The starting design was a nanobody that sat against strands, a helix and loops of a LytR C-terminal domain-containing protein from Ignavibacteria.

Target, possibly one domain of the protein: MSYNLYSKLLPFNSGNKEIISTNSPTTKIQVEVLNGCGVSGIANRLTDFLREKSFDVVNMGNYRSFEIDNSIVIDRSGKLIYAQVIADSIGLNRSNIIQQINKEYLLDVTIILGNDYSQLVPLKKRS

Starting nanobody: QVQLQESGGGLVQAGGSLRLSCAASGRTSSILIMGWFRQAPGKEREFVAAISRSGDRTNYADSVKGRFTISRDNAKNTVYLQMNSLKPEDTAVYYCAASEKGLGVGEYDYWGQGTQVTVSS

Modelled complex:
Amino acid sequence: MSYNLYSKLLPFNSGNKEIISTNSPTTKIQVEVLNGCGVSGIANRLTDFLREKSFDVVNMGNYRSFEIDNSIVIDRSGKLIYAQVIADSIGLNRSNIIQQINKEYLLDVTIILGNDYSQLVPLKKRS
Amino acid sequence: QVQLQESGGGLVQAGGSLRLSCAASGRTSSILIMGWFRQAPGKEREFVAAISRSGDRTNYADSVKGRFTISRDNAKNTVYLQMNSLKPEDTAVYYCAASEKGLGVGEYDYWGQGTQVTVSS
Repeated sequence: MSYNLYSKLLPFNSGNKEIISTNSPTTKIQVEVLNGCGVSGIANRLTDFLREKSFDVVNMGNYRSFEIDNSIVIDRSGKLIYAQVIADSIGLNRSNIIQQINKEYLLDVTIILGNDYSQLVPLKKRS
Repeated sequence: QVQLQESGGGLVQAGGSLRLSCAASGRTSSILIMGWFRQAPGKEREFVAAISRSGDRTNYADSVKGRFTISRDNAKNTVYLQMNSLKPEDTAVYYCAASEKGLGVGEYDYWGQGTQVTVSS
């Protein structure tokens, strides 16, 4: 079947076709986490959080620049709802979602961590 | 190092079929994605199809959906492109490429030499 897409994302629940649903147990949102701020270990910390939330982090790496000021969520697959779920989960404003559809990447969402990383829910400092 | 070797290209009449193979060798455990790209004379290289290391995710360019199928044989580190219902517009050099862990996914680091596919009308 040539179009069996992203209708199933999260652990079991009942759900709607073509949108993110808690009853879509067979397909996880696939994510790439890139360090765009140069803080050692920060991509690993976010990855741990995302995996705990049952997101499928398929790659971690460095962005081509460490001078990203504001973290970005990139919709790679055209399923904007997936990017929205990711942004909400990490506490990033949805206005920081951009769409750059790249079918050859075989992933749904790229996260680029910027210098504002400590404002994201899973990366906030505790004191 | 990863080396990629394509095979299976040739001349075929419109409506026909070909199967391309790409054998990967070397340090293949670091590969995340393998894919096929093509370049027709005078045109830029374009994406055709990609498959994840596990084989559980695939994607295709719109122009080939329903006609081309990418698959892999994990035991042989080989990726296949089954091309059916070929059209003259599919005439191109087809390249196998691989993307490695630890870099941005869209940075295909390894490329084969290419195999010519010619579809006659």

All structures were computer models, and every effect on binding was predicted from them rather than measured. Numbering is sequential along each chain, not by an antibody scheme.

In CDR1, Leu32 rested on target Asn59, and Ile33 on target Tyr105 and Leu106. In CDR2, Arg57 reached target Gln30, Leu106 and Asp108. In CDR3, Val105 nestled among target Glu32, Asn59, Tyr105 and Leu107, while Tyr108 joined framework Phe47 against target Glu104. This design was the first lead.

When leucine 32 to isoleucine, alanine 50 to serine and serine 52 to arginine were introduced, predicted binding was greatly weakened. Leu32 had lain against target Asn59 and Ala50 against target Leu106, which Ser52 grazed. Altered branching or added polarity may have spoiled that packing, but the design had no reliable pose to interpret.

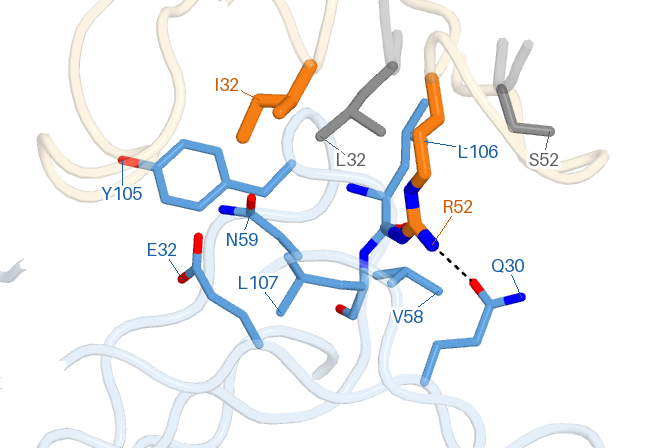
Serine 52 to arginine and leucine 32 to isoleucine near target Asn59 and Leu106, with old side chains gray, new ones orange and target residues blue. These views use one predicted model apiece and draw its polar contacts as dashes; the text follows the consensus of the predictions, so the two can differ.

The design with arginine 57 to aspartate and glycine 106 to leucine showed poorer predicted binding. Arg57 had hydrogen-bonded to target Gln30 and the Leu106 backbone and formed a salt bridge with Asp108, while binder Gly106 skimmed target Tyr105. A short, negative aspartate would probably lose those bonds, though the new pose was uncertain.

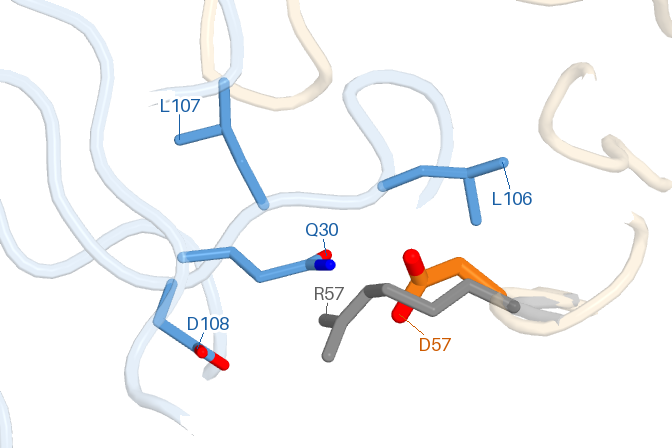
Arginine 57 to aspartate, laid onto the earlier pose, near target Gln30, Leu106 and Asp108.

The binder was changed by serine 52 to methionine and tyrosine 108 to tryptophan, and modelled binding suffered. Ser52 had been just within reach of target Leu106, and Tyr108 had packed against target Glu104 and hydrogen-bonded to its backbone. Either larger residue might have fitted badly, but no dependable pose emerged.

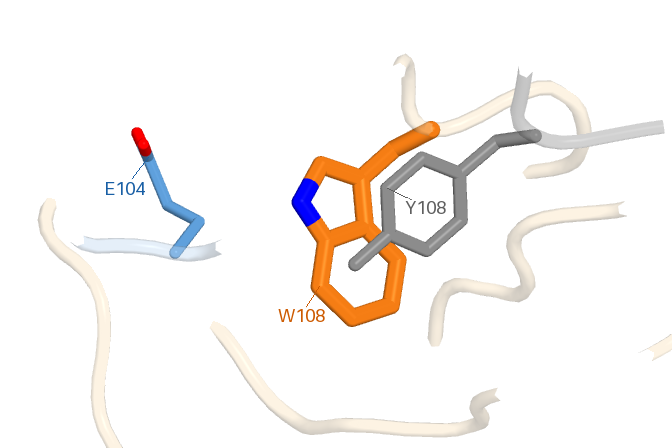
Tyrosine 108 to tryptophan beside target Glu104.

When serine 99 to isoleucine and glutamate 107 to arginine were introduced, predicted binding improved. Neither original CDR3 residue had a steady contact. Ile99 now lay against target Tyr105, a plausible hydrophobic gain, and the backbone of binder Val105 hydrogen-bonded to the same tyrosine. Arg107 came near the similarly charged target Arg64, an apparently tolerable cost. Both mutations entered the current lead.

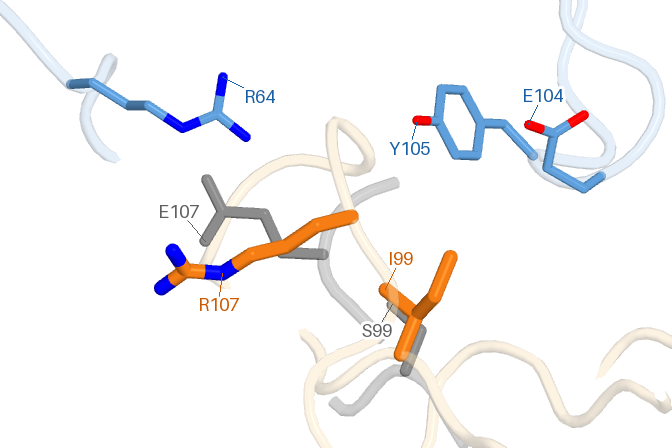
Glutamate 107 to arginine and serine 99 to isoleucine near target Arg64, Glu104 and Tyr105.

The arginine 107 to threonine design showed poorer computed binding. Threonine removed the positive charge near target Arg64 but only brushed target Tyr105, and binder Val105 lost its backbone bond to that tyrosine. Supporting the loop's shape may have mattered more than relieving repulsion.

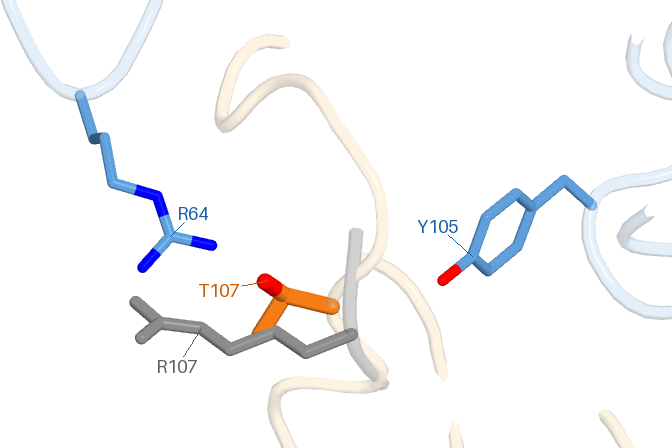
Arginine 107 to threonine near target Arg64 and Tyr105.

The current lead was changed by leucine 32 to isoleucine, arginine 57 to lysine and arginine 107 to tyrosine. A large predicted impairment followed. The original residues had sat by target Asn59, Gln30 and Arg64, respectively. Lysine keeps arginine's charge but not its spread of hydrogen-bond donors, which may have mattered, although three mutations and no trustworthy pose left the cause open.

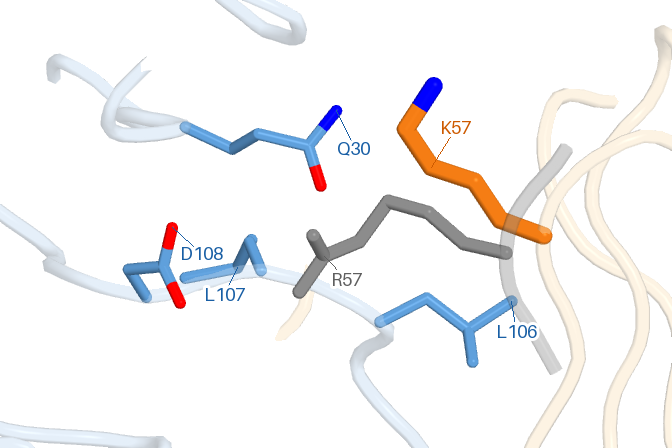
Arginine 57 to lysine near target Gln30, Leu106 and Asp108.

When leucine 103 to lysine was introduced into CDR3, modelled binding improved, and this design became the current lead. Leucine had scarcely touched target Asn59, and lysine only grazed target Asn59 and Asn62. A backbone hydrogen bond to target Tyr105 passed from binder Val105 to Arg107. These contacts did not clearly explain the gain.

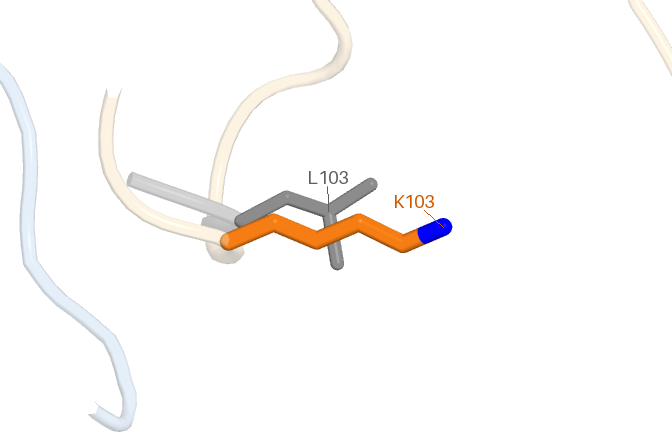
Leucine 103 to lysine, with no target residue close enough to draw.

The tyrosine 108 to serine design showed far poorer predicted binding. Tyrosine had supplied both packing and a hydrogen bond at target Glu104, whereas serine made no lasting contact. Both carry a hydroxyl, so the ring's surface and reach probably made the difference.

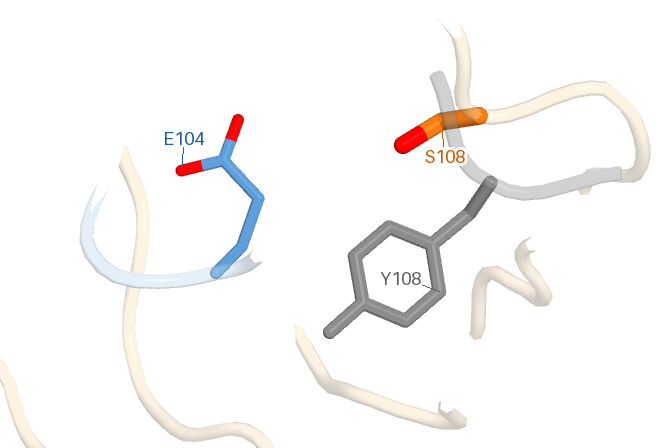
Tyrosine 108 to serine beside target Glu104.

The binder was changed by lysine 103 to glutamine and valine 105 to arginine, and computed binding fell sharply. Gln103 gained a backbone hydrogen bond to target Asn59. Arg105, however, lost valine's backbone bond to target Glu32 and its close fit against Glu32, Tyr105 and Leu107, while binder Ile99 came away from target Tyr105. A long, charged side chain seemed ill suited to this partly hydrophobic site.

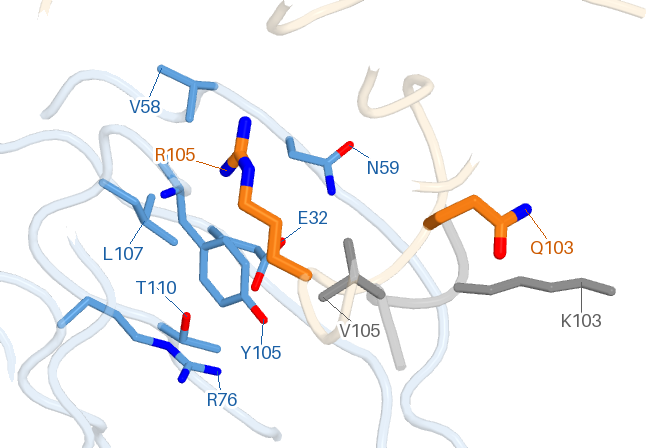
Valine 105 to arginine and lysine 103 to glutamine near target Glu32, Asn59 and Tyr105.

When threonine 58 to serine, valine 105 to leucine and glycine 106 to aspartate were introduced, predicted binding improved. Leu105 kept valine's contacts, adding packing against target Asn59 and a backbone hydrogen bond to target Arg76. The backbone of binder Lys103 also bonded to target Asn59. Ser58 and Asp106 simply kept their predecessors' contacts, so fuller packing was a plausible but untested explanation. All three mutations were carried forward.

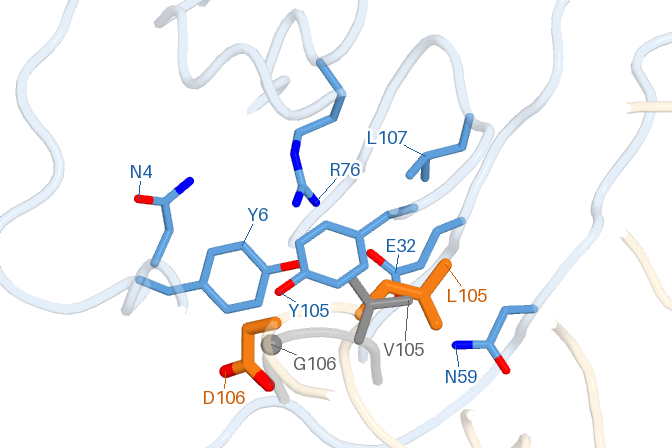
Valine 105 to leucine and glycine 106 to aspartate near target Glu32, Asn59, Arg76 and Tyr105.

The design with isoleucine 33 to leucine, arginine 57 to serine and asparagine 59 to aspartate showed much poorer modelled binding. Leu33 still covered target Tyr105 and Leu106. Ser57, however, hardly reached target Gln30 and Leu106, and binder positions 57 and 59 lost their hydrogen bonds to the target backbone at Leu106 and Lys103, respectively. Those losses probably outweighed a new contact between framework Phe37 and target Glu104.

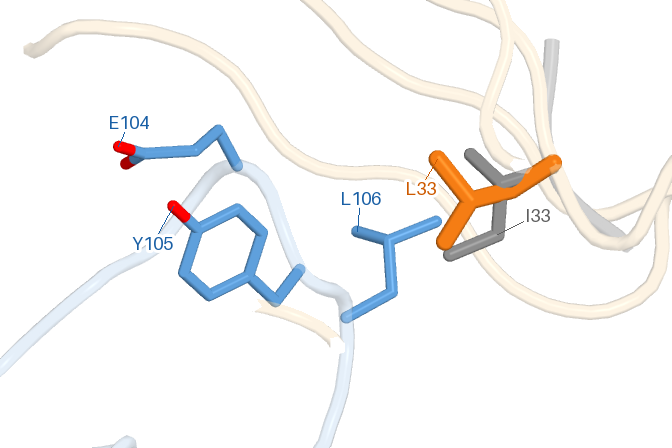
Isoleucine 33 to leucine near target Glu104, Tyr105 and Leu106.

The binder was changed by asparagine 59 to valine, glycine 102 to threonine and glycine 104 to leucine. A steep predicted loss followed. Binder Asn59 had hydrogen-bonded to target Lys103, and Gly102 to target Asn59, while Gly104 skimmed the target's strands. Valine has no side-chain hydrogen-bonding group, and replacing glycines can crowd or strain a loop, but without a credible pose these remained guesses.

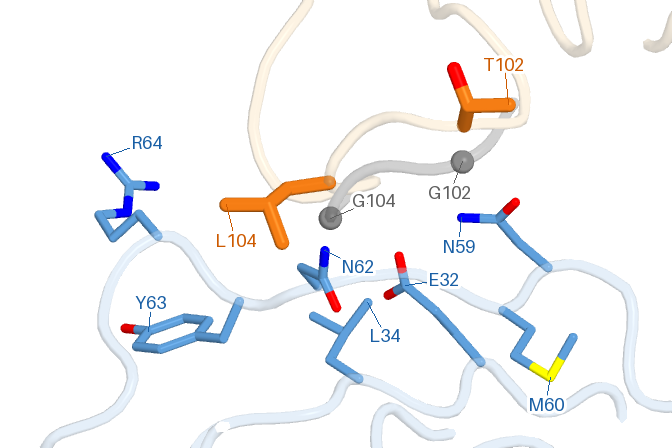
Glycine 104 to leucine and glycine 102 to threonine near target Glu32, Leu34, Asn59 and Asn62.

When isoleucine 33 to valine, alanine 50 to proline and leucine 105 to valine were introduced, computed binding improved, and the design became the current lead. Pro50 kept alanine's contact with target Leu106 and added Glu104. Yet Val33 lost target Tyr105, Val105 retained only target Glu32 and Tyr105, and binder Asn59 lost its bond to target Lys103. Proline may have stiffened the start of CDR2, but the contacts alone did not account for the result.

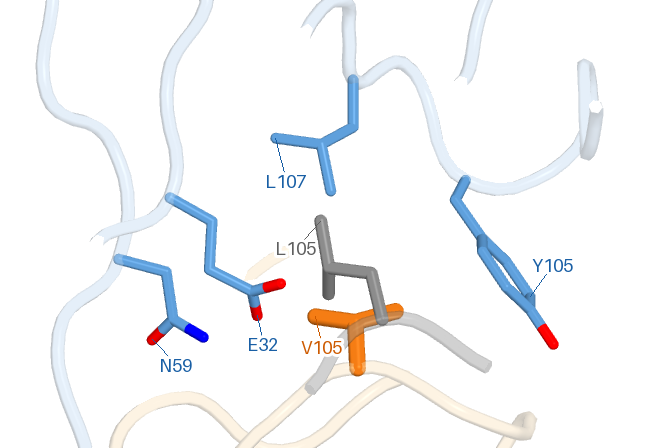
Leucine 105 to valine, with the old binder laid onto the new pose, near target Glu32, Asn59, Tyr105 and Leu107.

The design with aspartate 56 to glycine, valine 105 to alanine and aspartate 106 to glycine showed far poorer predicted binding. Position 56 had no stable contact before or after. Ala105 kept its backbone bond to target Glu32 but no longer packed against it. Gly106 still bonded to target Tyr105, whereas binder Arg107 let go. Reduced packing and looser loops could both have contributed.

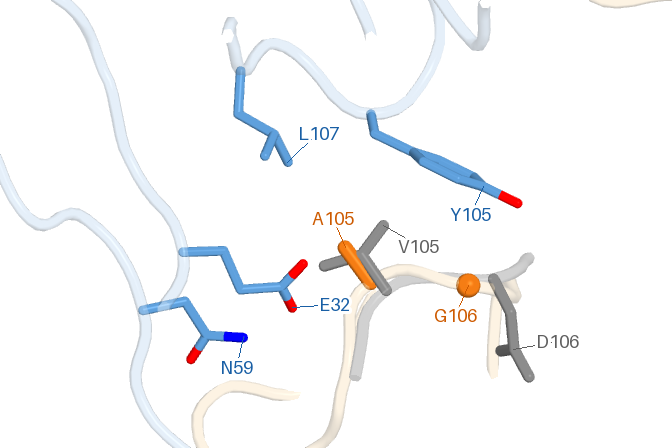
Valine 105 to alanine and aspartate 106 to glycine near target Glu32 and Tyr105.

The binder was changed by serine 52 to arginine, with essentially no net effect on modelled binding. Where serine had grazed target Leu106, arginine packed against target Val58 and Leu106 and hydrogen-bonded to Gln30 and the Leu106 backbone. Binder Arg57 gave up its own bond to that backbone, gaining packing there and a salt bridge to target Asp108. The two arginines seemed partly to trade roles, and the mutation was not kept.

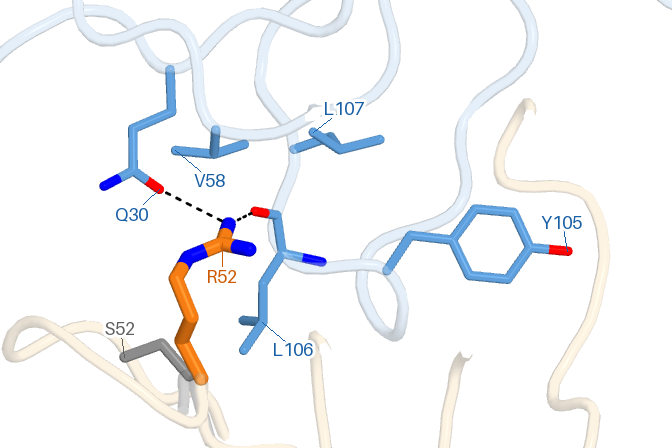
Serine 52 to arginine near target Gln30, Val58 and Leu106.

When valine 105 to arginine was introduced alone, predicted binding was greatly weakened. The pose shifted, and valine's packing and backbone bond gave way to glancing contacts with target Glu32, Arg64 and Tyr105. The nearby glutamate apparently could not compensate for arginine's poor fit.

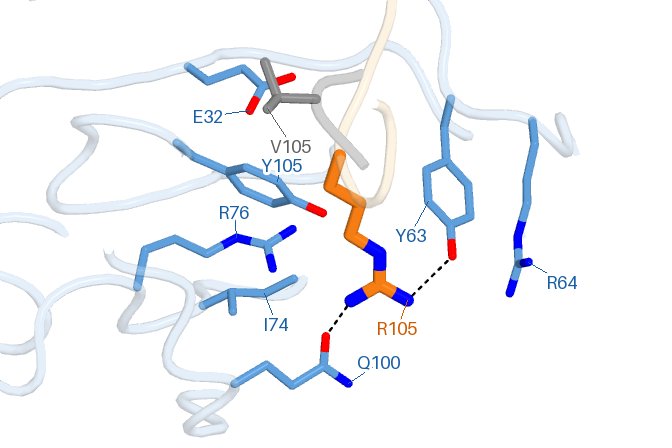
Valine 105 to arginine near target Glu32, Arg64 and Tyr105.

The best design overall was the lead that had acquired Val33 and Pro50, and it also carried Ser58, Ile99, Lys103, Asp106 and Arg107. Its interface was confidently modelled, and it was predicted to bind far better than the start.

Final nanobody: QVQLQESGGGLVQAGGSLRLSCAASGRTSSILVMGWFRQAPGKEREFVAPISRSGDRSNYADSVKGRFTISRDNAKNTVYLQMNSLKPEDTAVYYCAAIEKGKGVDRYDYWGQGTQVTVSS

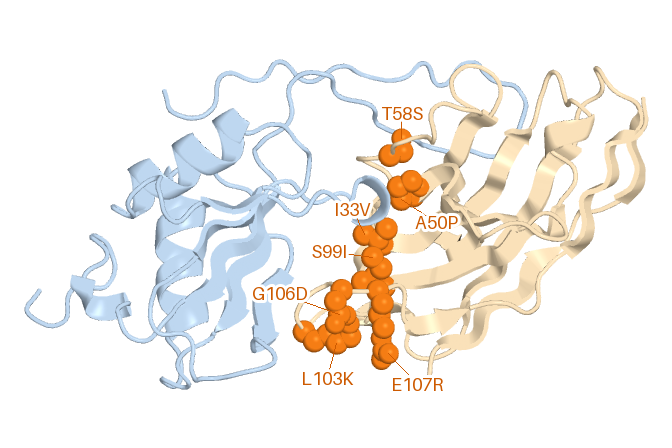
The final complex, with the target pale blue, the binder pale orange and side chains that differ from the start as orange spheres.

Taken together, the predictions favored a binder that surrounded target Glu104, Tyr105 and Leu106 with nonpolar and aromatic side chains, here Val33, Phe37, Phe47, Pro50, Ile99 and Tyr108, while its CDR3 backbone hydrogen-bonded to target Glu32, Asn59 and Tyr105. The clearest preferences on the binder were tyrosine at 108 and a medium-sized hydrophobic residue, valine or leucine, at 105. Single mutations also favored lysine over leucine at 103 and arginine over threonine at 107, for less evident reasons. Arginine at 57 appeared valuable for its reach toward target Gln30 and Leu106, although it was never replaced alone. The predictions argued most directly against arginine at binder position 105 and serine at 108 and, from combined mutations only, against alanine at 105 and bulkier residues in place of Gly102 and Gly104.